# Fitting an antibody to an IrrE N-terminal-like domain

How does a binder grip a surface crowded with carboxylates? Burying them costs hydration that new polar contacts must repay, and the nonpolar footholds are scattered among loops, strands and helices. That is the problem posed by this site on an IrrE N-terminal-like domain-containing protein from Burkholderiaceae.

Target sequence: MAEGKAVRPRRIRVLGKRYDISYVTEDQLPDAYGLCHRGEQRIEIRDGLPAGEEADTVLHEILHAILHGMGVQLSEAVEEKFVLATASGLISVLQDNPKFSKWLIKPRG

Starting antibody Fv: VH: EVQLVESGGGLVQPGGSLRLSCAASGFDIIIGFMHWVRQAPGKGLEWVASINGYYGRTSYADSVKGRFTISADTSKNTAYLQMNSLRAEDTAVYYCARSSILRSDGSPYYAFMYYWGQGTLVTVSS VL: DIQMTQSPSSLSASVGDRVTITCRASQSIRDLFAWYQQKPGKAPKLLIYSATNLQSGVPSRFSGSRSGTDFTLTISSLQPEDFATYYCQQNTVKKTFGQGTKVEIK

Backbone model:
Amino acid sequence: MAEGKAVRPRRIRVLGKRYDISYVTEDQLPDAYGLCHRGEQRIEIRDGLPAGEEADTVLHEILHAILHGMGVQLSEAVEEKFVLATASGLISVLQDNPKFSKWLIKPRG
Amino acid sequence: EVQLVESGGGLVQPGGSLRLSCAASGFDIIIGFMHWVRQAPGKGLEWVASINGYYGRTSYADSVKGRFTISADTSKNTAYLQMNSLRAEDTAVYYCARSSILRSDGSPYYAFMYYWGQGTLVTVSS
Amino acid sequence: DIQMTQSPSSLSASVGDRVTITCRASQSIRDLFAWYQQKPGKAPKLLIYSATNLQSGVPSRFSGSRSGTDFTLTISSLQPEDFATYYCQQNTVKKTFGQGTKVEIK
């Protein structure tokens, strides 16, 4: 059960703003796997998810934070569909292409 | 605009079966949770079942567990409640509901039941 | 299962009255709690989510509060359209509702 060194993020910076990330029980978040509280700059993730679902869910909520920080206003249905597809699609691309992923995150001058 | 429309209610004898449908429009049911809530005539609200549209995970009230099955067909944007071994106490108006709301800042919030259908009546009687 | 004890079962009030309805949860549920309004022949309408947050489009005369496992819905000045049945709900995975409070015209 001792996995590798990957530590689940507990805080991230999104467009210059800090978001705290907490991992909560299913009875603390019964109607969702994740929730982005944009006005409070905090994200909740249901604990105990399979690792792939957890990563997808974390990125899903970060995408809500990004849209908020960029001032994008979408209807609920459009935003959720976009975020669901984009989170799942990005995870697939980044995990299947580790050289691209490393290249993408390198700083540039 | 979000709409939920239930159908499939009717009269059925004890021990019988019935399938309810909840056709959704204005959002994709693959996103978030769908619920069934029932209300017996003159009585209060009782939650029945919930399903997550993407992962398909379900939960049930103890009163219906083993007899009812909630499902979703995302290609038809429709949730279902298959009711088997029906009893007189299952007589109720059955509502479908969605656990997503719009917060004051316009963001979705996946909790509670903001969107409700009009309900469909199920009567279990000999 | 978590039981929600709602009181009173019914009350009579006049337009302009302050109305208070309470629910007690049988164990801690934090703010996983909502109030709904239901009129005859209609689906429930969400009023208060997360114990204290007024849902968009709900008049400001409605408010919710929480003290431990005790939750209160207050209507500060009752209006004719507020005569309805009110339900509390705890919103853990296995959700339960209170039995309802019917608010009637005196």

All structures and outcomes here are a model's predictions, plausible but unverified by experiment. H: and L: mark the antibody's heavy and light chains, each numbered sequentially, and unprefixed residues belong to the target. Each step mutates the running best and is compared with it.

## The helical face and the strands

Q: What does H:Y54H do in CDR-H2?

A: It is predicted to be beneficial and becomes the running best. Histidine rests against the helix residue L84 as tyrosine did, while H:R57 loses its hydrogen bond to Y33. The smaller ring may fit more easily, but the contacts do not explain the gain.

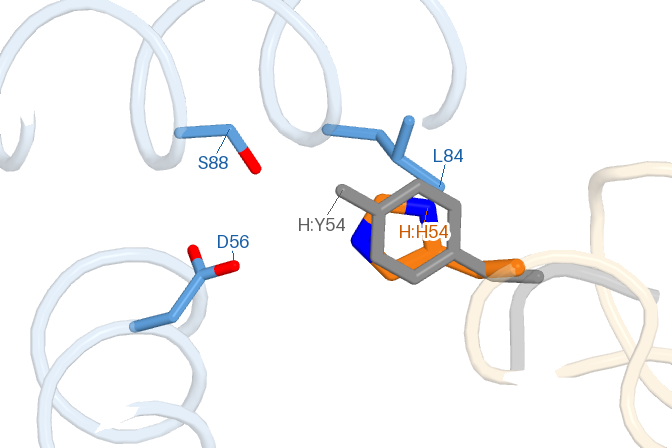
H:Y54H near D56, L84 and S88, with the old side chain gray, the new one orange and target residues blue. The close-ups each come from a single predicted structure, whose polar contacts are dashed; the text goes by what most predictions agree on, which may be fewer bonds.

Q: How does H:I31L/H:Y110R fare?

A: The pair outperforms in silico and is carried forward. In CDR-H1, leucine keeps isoleucine's contacts with E80 and K81 and also reaches L84. In CDR-H3, arginine replaces a tyrosine that had no steady partner and forms a salt bridge with E44. H:I101 gains contact with L35, though H:D105 loses its salt bridge to R38. Both mutations suit their surroundings, and this step cannot divide the credit.

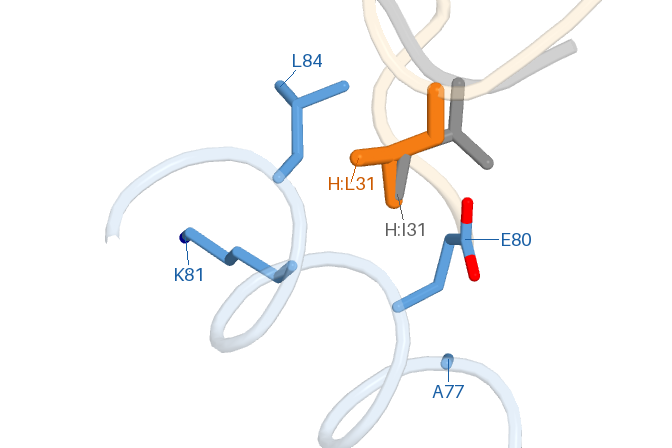
H:I31L beside A77, E80, K81 and L84.

## CDR-H1 and its neighbors

Q: What happens with H:D28G/H:F33T?

A: This is predicted to be severely damaging. H:D28 formed a salt bridge with K81, and H:F33 lay against the loop of D31, A32 and Y33. With the charge and the ring both gone, the model cannot place the antibody reliably. Either loss could be responsible.

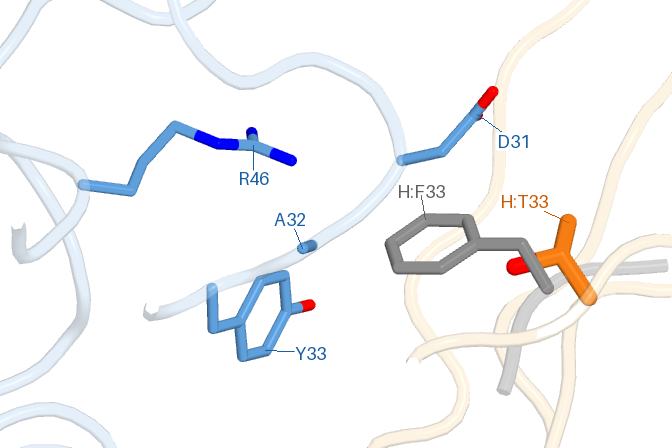
H:F33T beside D31, A32, Y33 and R46.

Q: And H:N52D, in CDR-H2?

A: It is computed to be unfavorable. Aspartate keeps asparagine's contact with Y33 and adds a hydrogen bond, but H:R57 stops leaning on that ring. In this setting, the new bond may not repay that loss and the cost of another negative charge.

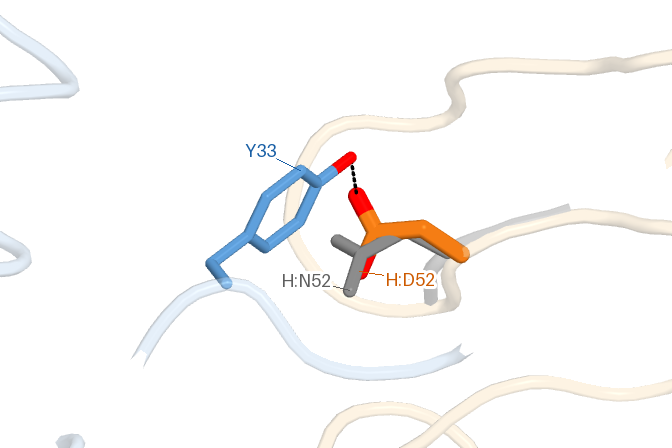
H:N52D next to Y33.

Q: What about H:F33W/L:F33V?

A: The pair underperforms in silico. Tryptophan hydrogen-bonds to the D31 backbone and reaches R46 but gives up A32, and the H:I101 contact with L35 disappears. L:33 has no steady target contact in either form, though shrinking it could disturb the light chain's core. Neither mutation can be blamed alone.

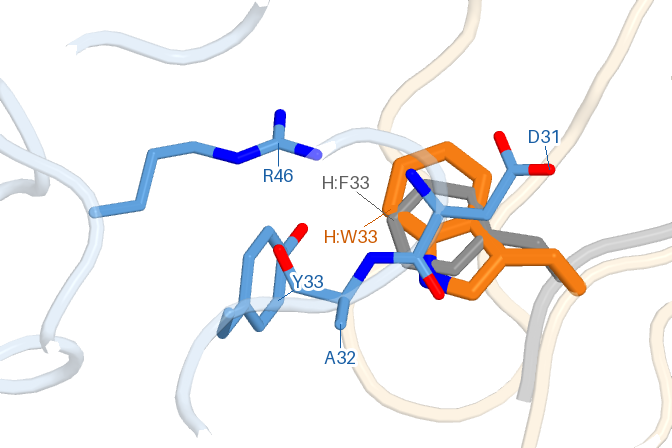
H:F33W with D31, A32, Y33 and R46.

Q: Does H:D28E change anything?

A: It is predicted to be neutral, so aspartate stays. Glutamate preserves the K81 salt bridge and adds some contact with that lysine, suggesting that either acid's length will serve.

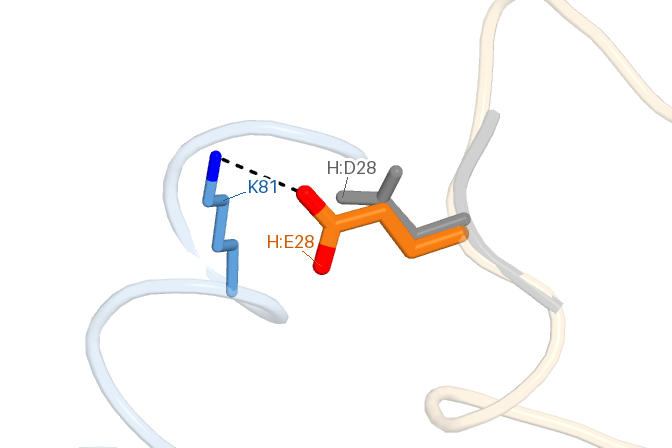
H:D28E next to K81.

Q: Where does H:L31V/L:L32D lead?

A: It is predicted to strongly destabilize the complex, and no dependable binding mode emerges. H:L31 covered E80, K81 and L84, while L:L32 sat against P30. Valine has less reach, and aspartate puts a charge beside a nonpolar ring in an acidic loop, so both are plausible causes.

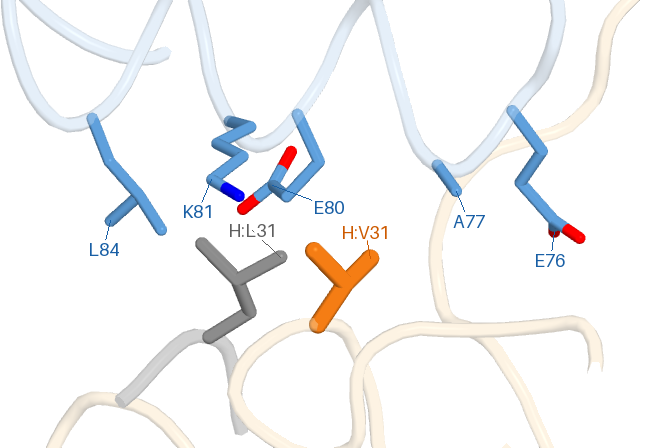
H:L31V beside E76, A77, E80, K81 and L84.

## CDR-H3 and the surrounding loops

Q: What is the effect of H:R110N?

A: It is predicted to be deleterious. The short, neutral asparagine loses the E44 salt bridge and finds no other partner, and the H:I101 contact with L35 goes too. H:R103 leaves the like-charged R38 to pair with E61 and E80, which apparently does not compensate.

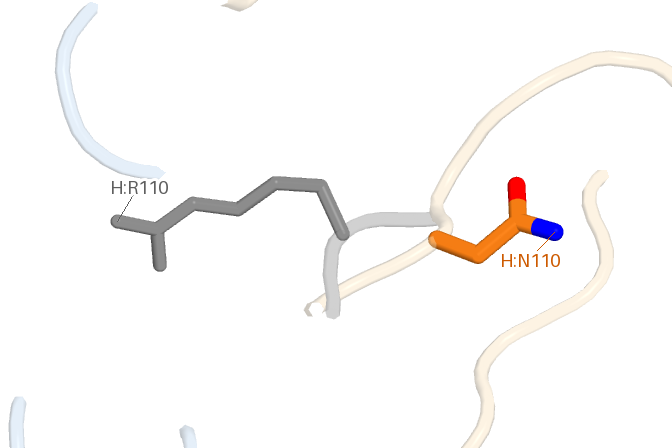
H:R110N, with the old binder laid onto the new pose and no target residue close enough to draw.

Q: How about H:F33Y/H:R57S/H:R103H/H:Y109S?

A: The set is computed to be highly unfavorable. The pose shifts, with H:H103 hydrogen-bonding to E61 and E80, and H:Y33 to R46. However, H:Y33 loses phenylalanine's contacts with A32 and Y33, and H:S57 trades arginine's E53 salt bridge and packing for a hydrogen bond to Y33. H:S109 drops a marginal contact with L35. The new polar bonds seem a poor exchange for the old grip.

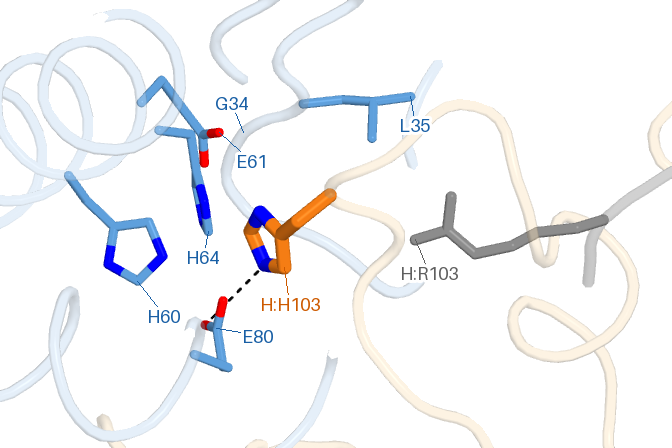
H:R103H near G34, L35, H60, E61, H64 and E80, with the old binder laid onto the new pose.

Q: What does H:R103S do by itself?

A: It underperforms in silico. Arginine sat near the positive R38, and serine removes that apparent repulsion without making any steady contact. The contacts leave this result unexplained.

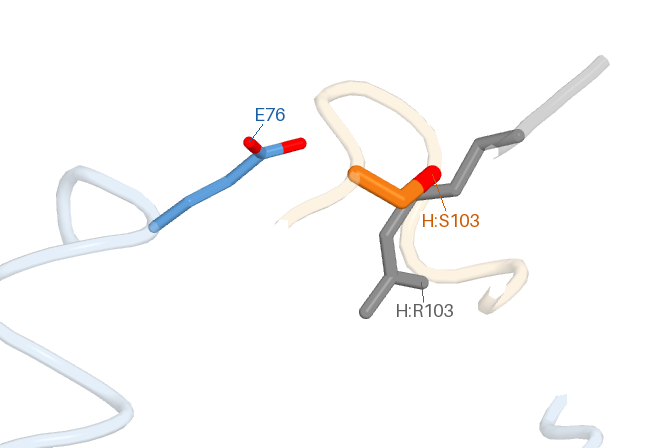
H:R103S near E76, with the old binder laid onto the new pose.

Q: What comes of H:F33K/H:I101H?

A: The prediction is heavily deleterious, with the antibody's placement left uncertain. Lysine might seem a match for D31, but it lacks the flat face that phenylalanine offered the loop. Histidine also replaces the nonpolar partner of L35. Either change may remove needed packing.

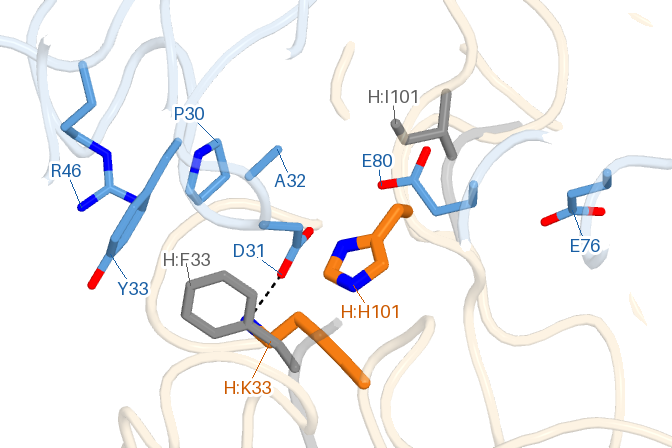
H:F33K/H:I101H among P30, D31, A32, Y33, R46, E76 and E80.

Q: And the reversion H:R110Y?

A: It is computed to be unfavorable. Tyrosine now touches A32, L35 and E80 and hydrogen-bonds to E80, but the E44 salt bridge is lost, along with contacts made by H:R57 and H:I101. Since only H:110 changes, this supports arginine's contribution to the earlier double mutation.

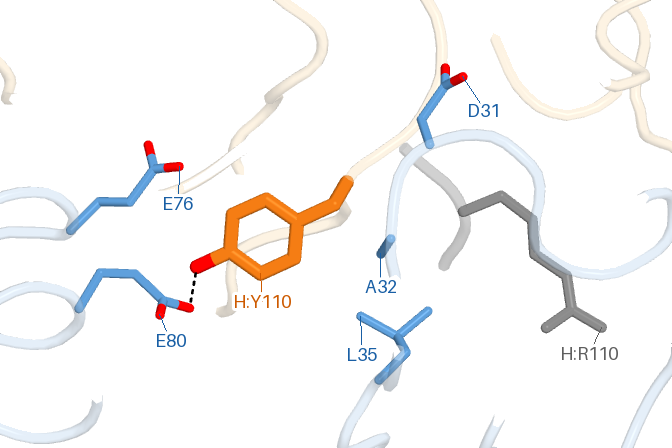
H:R110Y near D31, A32, L35, E76 and E80, with the old binder laid onto the new pose.

## Around the target's D31–Y33 loop

Q: How does H:F33W/H:N52D/H:R103Y/L:Q55L turn out?

A: It is predicted to be advantageous and becomes the running best. Tryptophan retains phenylalanine's contacts with D31, A32 and Y33. H:D52 and H:R57 both gain hydrogen bonds to Y33, with H:R57 still against the ring, although H:I30 lets go of L84. H:Y103 removes the like charge near R38, but neither it nor L:L55 steadily touches the target.

H:F33W and H:N52D each appeared in a losing step, so their value seems to depend on context. No single mutation can claim this gain.

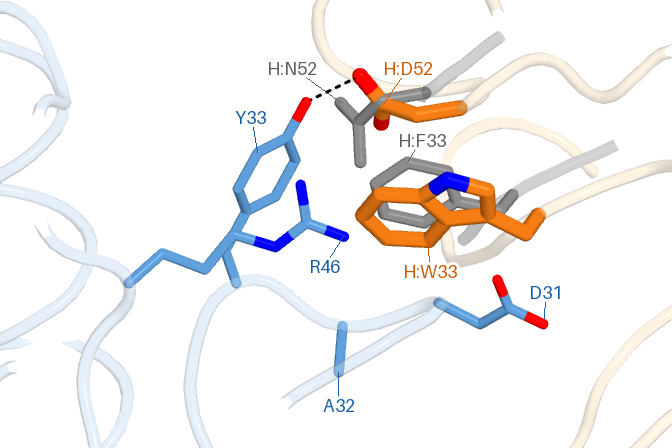
H:F33W/H:N52D with D31, A32, Y33 and R46.

Q: What follows from H:W33S/H:D52N/L:R30Y/L:N91A?

A: It underperforms badly in silico and yields no trustworthy pose. Serine removes the ring covering the loop, and asparagine replaces an aspartate bonded to Y33. L:R30 only grazed Q28, as L:N91 did P30 and D31. The lost ring is a likely culprit, though it is not tested alone.

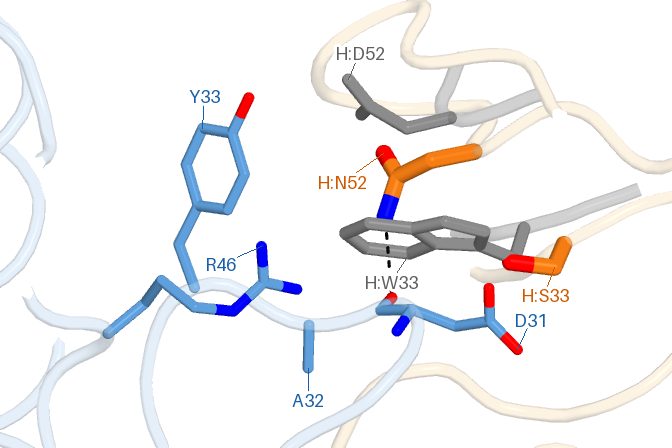
H:W33S/H:D52N beside D31, A32, Y33 and R46.

Q: What does H:H54E/H:S99L do?

A: It is predicted to be very damaging. Glutamate gives up L84 and sits near the negative D56. Leucine still touches D31 but cannot supply serine's hydrogen bond, and H:H35 loses its bond to D31 too. Charge repulsion and a poorly satisfied carboxylate could both contribute.

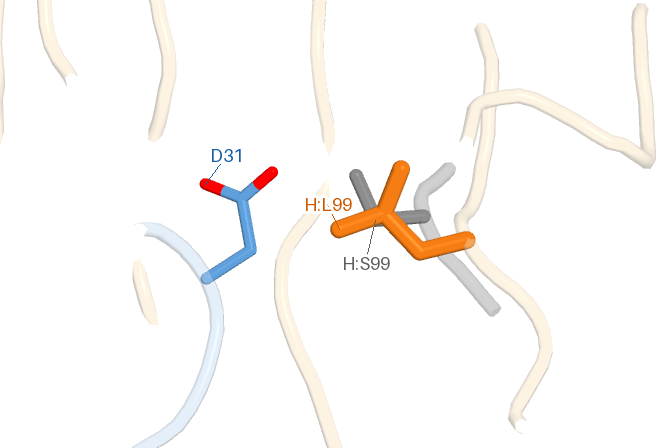
H:S99L next to D31.

## The heavy-chain loops

Q: What happens with H:S104Y, in CDR-H3?

A: It is computed to be strongly unfavorable. Serine had no steady partner, whereas tyrosine reaches C36, R38, H64, E76 and E79. But the pose shifts, separating H:L31 from L84 and H:W33 from A32, and breaking the bond between H:H35 and D31. The bulky ring seems to win its contacts at the expense of better ones.

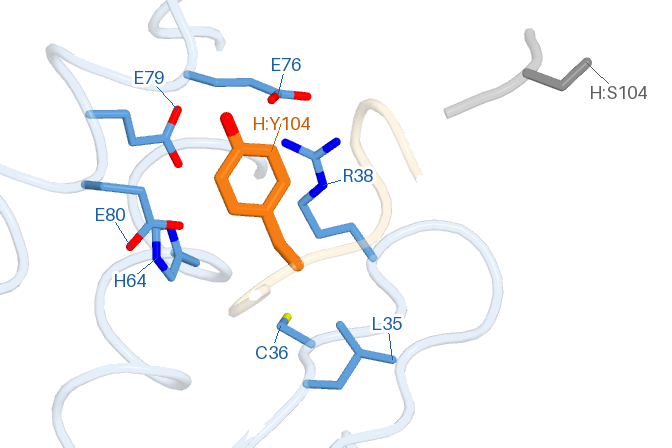
H:S104Y near L35, C36, R38, H64, E76, E79 and E80, with the old binder laid onto the new pose.

Q: And H:L31F/H:D52E/H:I101L/H:R110K?

A: These are predicted to greatly destabilize the complex, leaving its arrangement unresolved. Each keeps its chemical class but changes shape at a working contact: H:31 on the helix, H:52 at Y33, H:101 at L35, and H:110, where arginine engaged E44, L29 and the Q28 backbone. Geometry probably matters, though the individual effects are unknown.

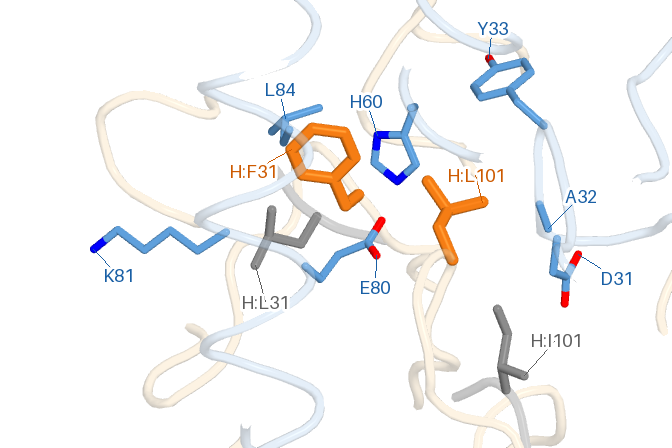
H:L31F/H:I101L near D31, A32, Y33, H60, E80, K81 and L84, with the variant laid onto the earlier design's pose.

## What this target wants

The best design carries H:I31L/H:F33W/H:N52D/H:Y54H/H:R103Y/H:Y110R/L:Q55L. It far outperforms the start in silico, and its interface is modelled with confidence.

Final sequence: VH: EVQLVESGGGLVQPGGSLRLSCAASGFDIILGWMHWVRQAPGKGLEWVASIDGHYGRTSYADSVKGRFTISADTSKNTAYLQMNSLRAEDTAVYYCARSSILYSDGSPYRAFMYYWGQGTLVTVSS VL: DIQMTQSPSSLSASVGDRVTITCRASQSIRDLFAWYQQKPGKAPKLLIYSATNLLSGVPSRFSGSRSGTDFTLTISSLQPEDFATYYCQQNTVKKTFGQGTKVEIK

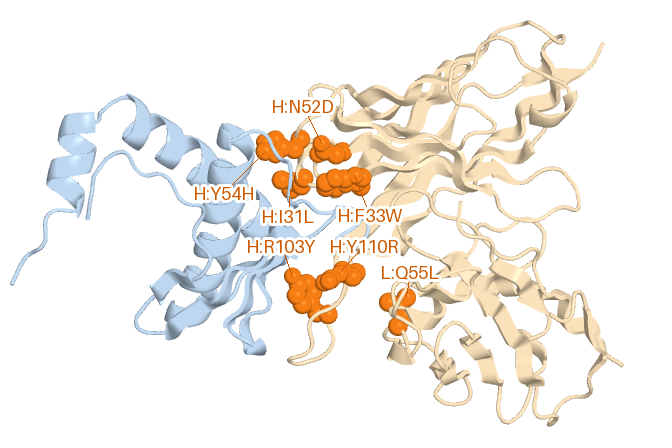
The whole final complex, with the target pale blue, the binder pale orange and side chains that differ from the start as orange spheres.

The predictions favor a close fit around the D31–Y33 loop. That means an aromatic ring at H:33, polar partners for D31 at H:H35, H:S99 and L:K95, and H:D52, H:Y55 and H:R57 around Y33, with H:R57 also pairing with E53. H:W33 and H:D52 are favored only within the combination that introduced them.

On the helix, the favored design has leucine at H:31, histidine at H:54 and an acid at H:28 facing K81. Arginine at H:110 is the best-supported single choice, reaching E44, while nonpolar H:I101 and L:L32 cover L35 and P30.

The predictions discourage bulk at H:104, serine at H:103, and asparagine or tyrosine at H:110. With less certainty, because the mutations came in groups, they warn against losing the H:33 ring, placing an acid at H:54 or L:32, and removing D31's hydrogen-bond partners. Extra contacts appear to be of little use when they displace the existing grip.